Client: The target is a BrnT family toxin.

Target sequence: MKFEWDAGKSVSNQEKHGIDFETAQRLWRDESRIEIQAPYPVEDRWILLGRLHGKIWAMVYTMRGDSVRIISVRRARKREVELYEG

Starting minibinder: QSFRIALMRSLENPAVRRMLKRVLRVVERLREDLGGRVVAILQYTPDGLRVRVFLPKNEEHQIEITIKVGAPREAYEAMYERFKRELRALQ

Structure prediction before any mutation:
């Protein structure tokens, strides 16, 4: 799996949400992760719900060919945690 | 507009929420049966939810079933049984 991102956005994400995108790549190691594509027709964006270091995170990404472009990552909100845990 | 808000707003529709919840319960049952290592990919379509599942060690062999909004419980049982059968064959 190849990843890409805007370096400035990764720094900002660390400041705002406590995780940078290099670390967030590890969410793809969660074998119980859930990936949901939004129904919005203008943009092919996805949300990944996954566990990392005992916390549940929500990552927004898009596909660029075979690469995942990470857009943002933050702590999952209560409703998103409920989706992840079933 | 944040797509995260659009996703959460779609869950305000009870039928959509019920469909998503039932699909996620199918996924949970599969994980219980297969040792927890099942990845699920869910894609909204105009008529329902496209569900793809795979084993992480065999990700190129994905099983896909689309479930319609309003589908009866029997459709979810059929989805579970087919996913279980096909994933077990890949283990």

Consultant: Every structure and every effect on binding here is computed rather than measured, reflecting how a predictive model judges the interface.

Client: The first candidate makes the binder substitutions F3L, R37M and L42F. F3 rests against the target's A38, W46 and I47, and R37 against its E31. L42 touches target I36 and pairs backbones with E35 and Q37. Is this predicted to improve on the start?

Consultant: No, a predicted step backward. No reliable bound arrangement emerges, so contacts cannot show which substitution is responsible. The start remains the working design.

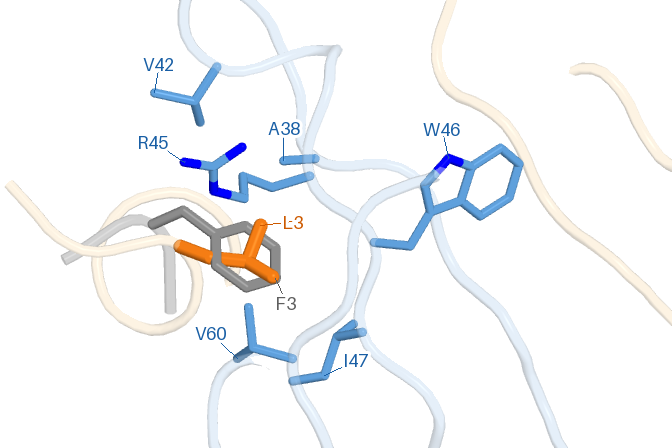
F3L near target A38, W46 and I47, with the old side chain gray, the new one orange and target residues blue. Here and below, any dashes link polar atoms that lie close in one sampled model; the text counts only contacts that most of the models share.

Client: Binder R4 lies against the target's I47, V60 and R74 and forms a salt bridge with E80. L20 touches target L83, and Y44 meets target I36 and P39. Do R4L, L20W and Y44P improve predicted binding?

Consultant: Yes, greatly, and this becomes the working design. L4 keeps target I47, W20 spans target I36 and L83, and P44 sits against target P39. Binder F3 also gains I36 and P39, while Q43 trades its hydrogen bond to target Q37 for one to the A38 backbone. Removing a positive charge beside R74 and covering more nonpolar surface may both help, though no substitution is isolated.

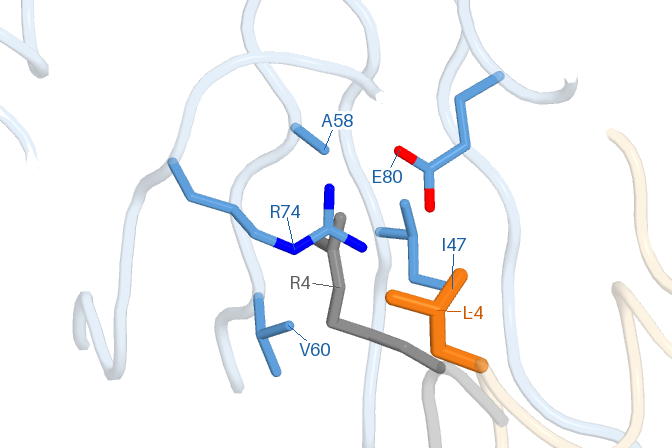
R4L beside target I47, V60, R74 and E80.

Client: Binder Q43, in the first strand, leans on target Q37 and makes that bond to A38. Is Q43N a predicted gain or loss?

Consultant: Seemingly a large loss. N43 still touches target Q37, but bonds to its backbone instead of A38's. Asparagine offers the same amide on a side chain one carbon shorter, so reach probably matters here.

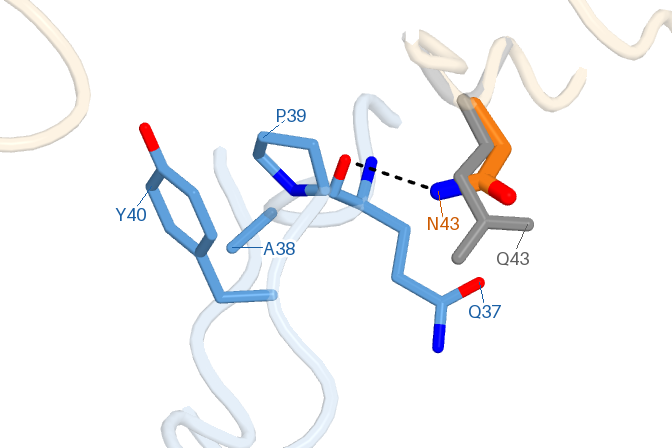
Q43N with target Q37, A38 and P39.

Client: Binder L24, in the second helix, contacts target I34 and L83, while R52, in the second strand, hydrogen-bonds to target Q37. Is L24Y with R52V expected to beat the working design?

Consultant: No, it is predicted to be a long step backward, and the binder cannot be placed with confidence. Tyrosine might crowd the nonpolar patch, and valine's side chain cannot hydrogen-bond, but either explanation is conjecture.

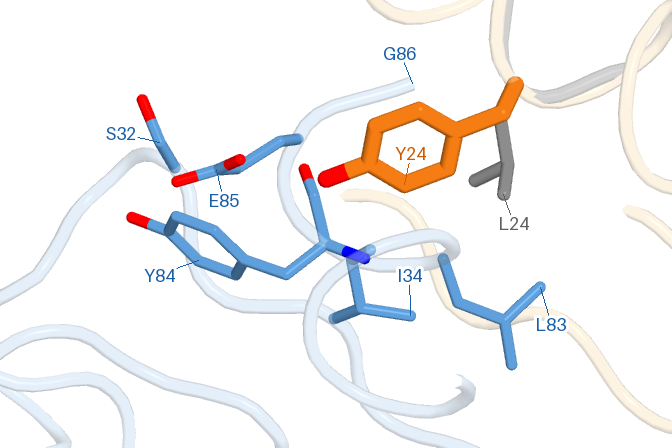
L24Y laid onto the earlier design's pose, near target I34, L83 and Y84.

Client: Binder M8 lies along target R79 and E80, and W20 covers target I36 and L83. R31 bonds to the target's backbone at S32 and R33. Do M8Q, W20M and R31Y improve modelled binding?

Consultant: No, they make it much worse, leaving no trustworthy structure to inspect. Giving up tryptophan's broad ring is a plausible cost, but its effect cannot be separated from the others.

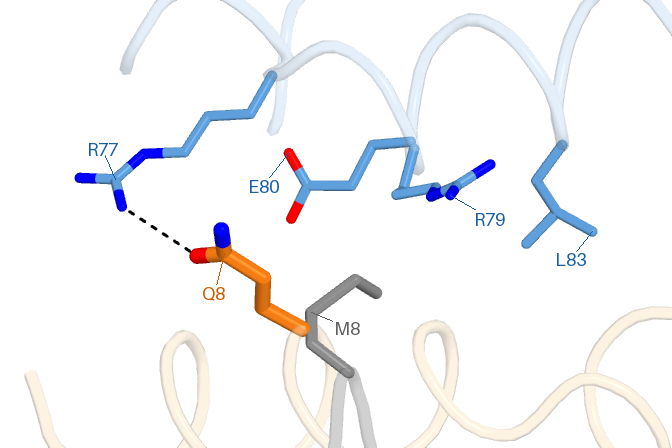
M8Q near target R77, R79, E80 and L83.

Client: Neither I5, in the binder's first helix, nor E28, in its second, touches the target consistently. Are I5D and E28K a gain or a loss?

Consultant: A predicted gain, and both join the working design. D5 just grazes target R77, K28 has no lasting contact, and binder R31 loses its bond to S32. Those contacts explain little, though a better match of charges at a distance could contribute.

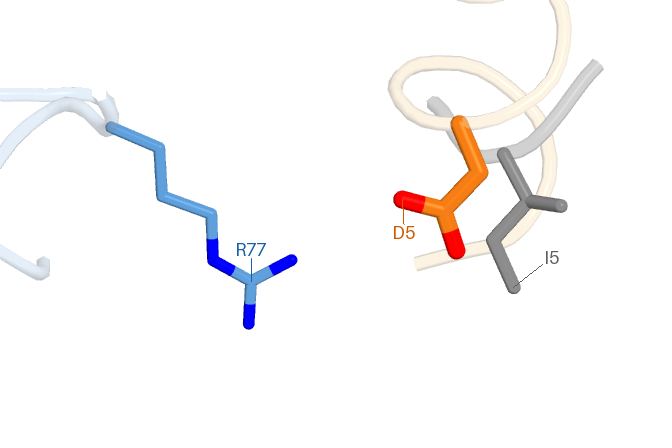
I5D beside target R77.

Client: Binder L42 pairs its backbone with target E35 and Q37. Is L42V predicted to be an improvement?

Consultant: No, roughly equal, so leucine stays. V42 makes the same bonds, and binder M8 adds a backbone hydrogen bond to target R79. Strand pairing uses main-chain atoms, which probably explains why the smaller side chain is tolerated.

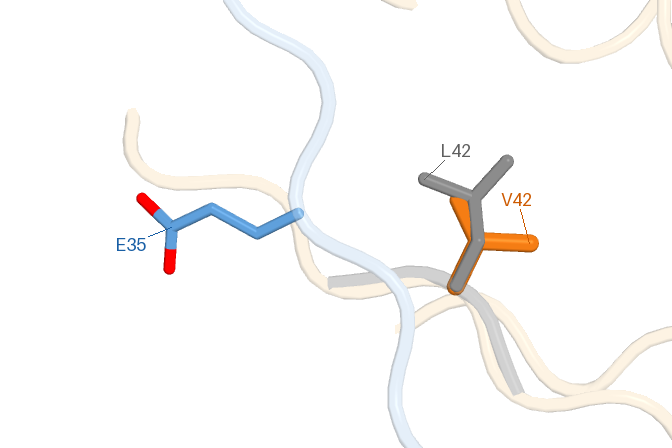
L42V beside target E35.

Client: Binder E12 only brushes target R79, and P44 now lightly meets target I36, Q37 and P39. Do E12Y and P44I improve predicted binding?

Consultant: No, they make it worse. Y12 settles against R79, while I44 contacts I36 and P39 and pairs backbones with Q37. However, binder Q43 loses its bond to target A38. That loss may outweigh the additions, so a fuller-looking interface need not rank higher.

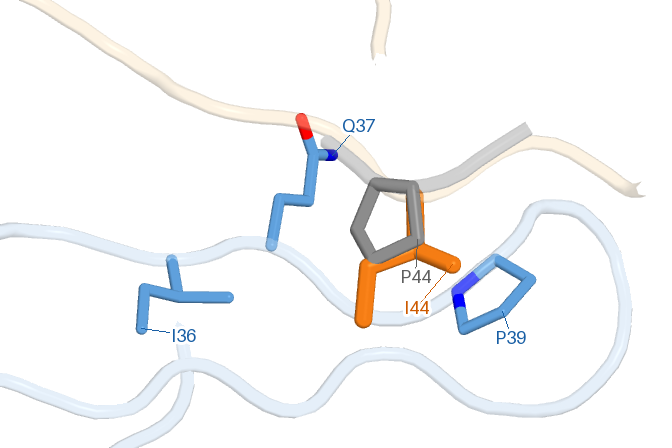
P44I with target I36, Q37 and P39.

Client: Binder K21 rests on target G86, A40 skims target E35, and R52 bonds to target Q37. Do K21L, A40M and R52L amount to a gain or a loss?

Consultant: Seemingly a loss in predicted binding. M40 reaches target I34 and pairs backbones with E35, but neither new leucine holds a contact. Binder L11 also leaves target L83, and the bond from Q43 to target A38 disappears. The added packing perhaps fails to repay the lost side-chain hydrogen bonds.

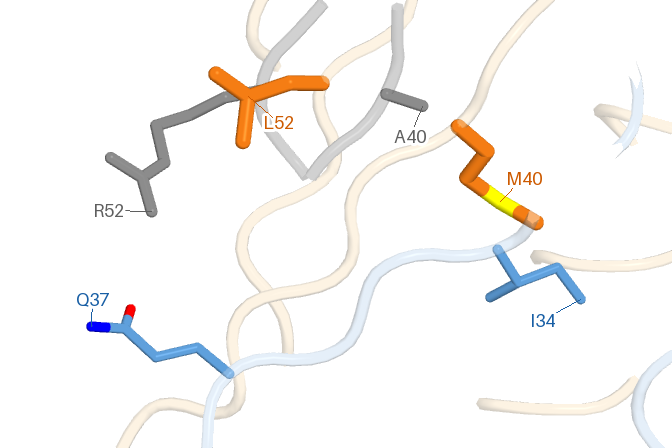
A40M and R52L with target I34 and Q37.

Client: Binder L24 sits against target I34 and L83. Is L24I alone expected to improve on the working design?

Consultant: Yes, a predicted improvement, and it is carried forward. I24 touches the same residues, so the contacts do not explain the gain. Isoleucine branches closer to the backbone and may simply fit this nonpolar patch better.

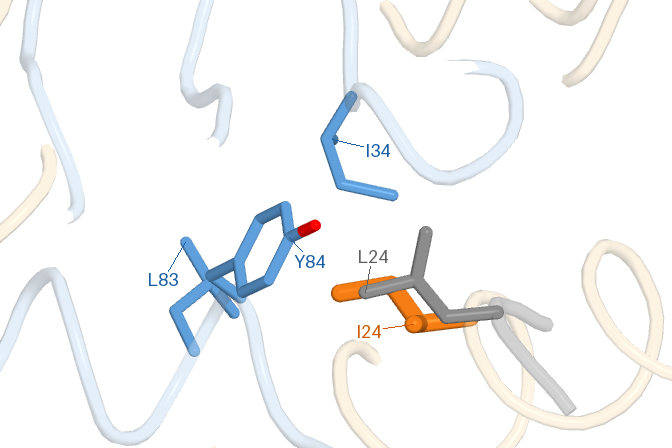
L24I among target I34, L83 and Y84.

Client: Binder F3 nestles among target I36, Q37, A38, P39 and I47, and M8 lies along target R79 and E80. Do F3K and M8V improve computed binding?

Consultant: No, they make it far worse. V8 keeps both partners, but K3 retains only A38. Binder L7 loses target I36, and Q43 loses its bond to A38. Replacing an aromatic ring with a charge in a largely nonpolar site looks the likelier cause, although valine may contribute.

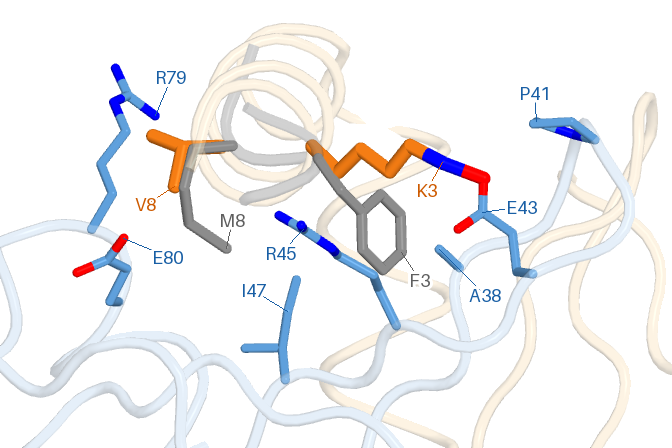
F3K and M8V with target A38, I47, R79 and E80.

Client: In the working design, K28 now bonds to the target's backbone at E85, and R31 to its backbone at E31 and R33. Is K28M with R31W a gain or a loss?

Consultant: A large loss, by the prediction. M28 hardly reaches E85, and W31 only glances off target E31 and S32. Both positions give up hydrogen bonds and positive charge near acidic target residues, and probably get too little packing in return.

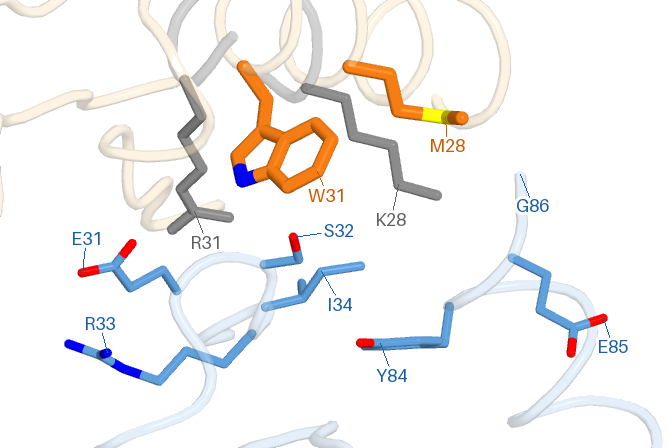
R31W and K28M near target E31, S32, R33 and E85.

Client: R31H alone replaces that same arginine, with its bonds to target E31 and R33. Is this candidate predicted to be an improvement?

Consultant: Yes, a large one, and it becomes the working design. H31 rests against target S32. In the nearby binder loop, G36 gains a backbone hydrogen bond to S32 and V38 pairs backbones with target E31. Binder K28 also settles against target E85. A compact ring may let the loop approach more closely than arginine, tyrosine or tryptophan would.

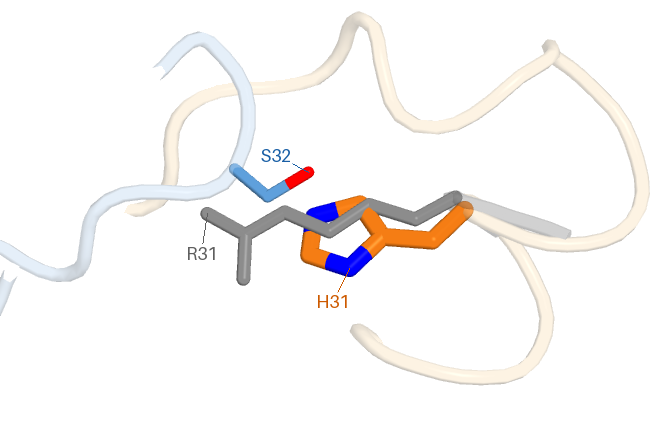
R31H beside target S32, with the old binder laid onto the new pose.

Client: Within that loop, G36 bonds to target S32 and R37 leans on target E31. Do G36S and R37N improve predicted binding?

Consultant: No, they weaken it. N37 hydrogen-bonds to both target residues, but S36 makes no stable contact and binder V38 loses its backbone pairing. Glycine may permit a loop shape that serine disfavors, though the two substitutions are not separated.

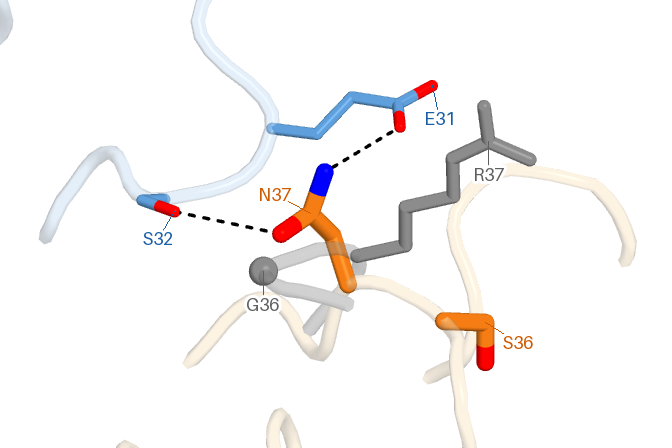
R37N and G36S with target E31 and S32.

Client: Binder S2, early in the first helix, has no regular partner on the target. Is S2T a predicted gain or loss?

Consultant: Seemingly neither, so serine stays. T2 finds no partner either, and exchanging similar small polar side chains probably leaves the interface undisturbed.

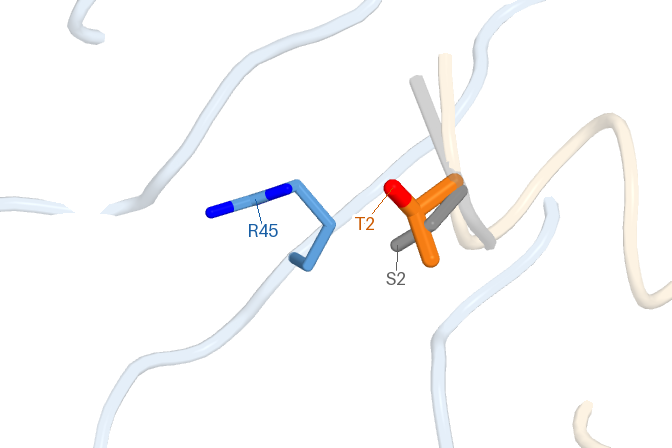
S2T with target R45.

Client: Binder F3 contacts target I36 through P39 and I47, and R37 touches target E31. Q43 rests on target Q37 and bonds to A38. Are F3K, R37N and Q43Y expected to improve on the working design?

Consultant: No, a major predicted step backward. K3 touches only target A38 and V42, and N37 scarcely meets E31. Y43 lies against target Q37 and W46 without the A38 bond. Binder G36 and V38 lose their hydrogen bonds, P44 shifts from target P39 to I36 and Q37, and D5 nears the like-charged target E80. The cost is probably spread across the interface.

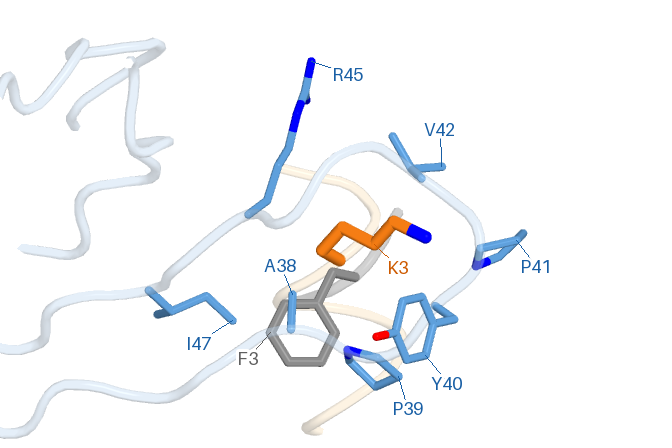
F3K near target A38, P39, V42 and I47.

Client: Which candidate is best overall?

Consultant: The one carrying R4L, I5D, L20W, L24I, E28K, R31H and Y44P. It is predicted to bind far better than the start, with a confidently modelled interface.

Its sequence: QSFLDALMRSLENPAVRRMWKRVIRVVKRLHEDLGGRVVAILQPTPDGLRVRVFLPKNEEHQIEITIKVGAPREAYEAMYERFKRELRALQ

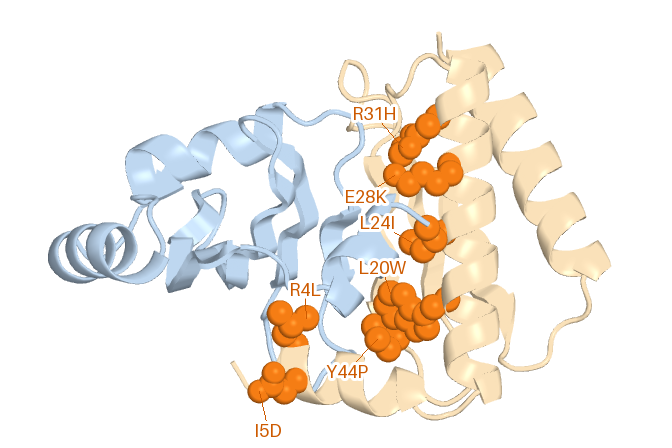
The whole final complex, with the target pale blue, the binder pale orange and side chains that differ from the start as orange spheres.

Client: What does this target want from a binder?

Consultant: The predictions favor a strand paired with the target's own, binder A40 and L42 bonding to the backbone of target E35 and Q37. Leucine or valine serves at 42. Position 43 prefers glutamine, and every candidate that loses its bond to target A38 ranks lower.

They also favor nonpolar helix side chains over target I36, I47 and L83: phenylalanine at 3, leucine at 4 and 7, tryptophan at 20 and isoleucine at 24. Of these, only isoleucine's benefit is isolated. Near target E31 and S32, they prefer histidine at 31, with the G36 to V38 loop intact.

Around the edges, binder D5 forms a salt bridge with target R77, K28 meets target Y84 and E85, P44 rests on target P39, and R52 bonds to target Q37. Their support comes only from grouped substitutions.

The predictions argue against shortening Q43. Less certainly, they discourage lysine at 3, bulky aromatics at 24 or 31, replacing G36, and trading the hydrogen-bonding side chains at 28 and 52 for nonpolar ones.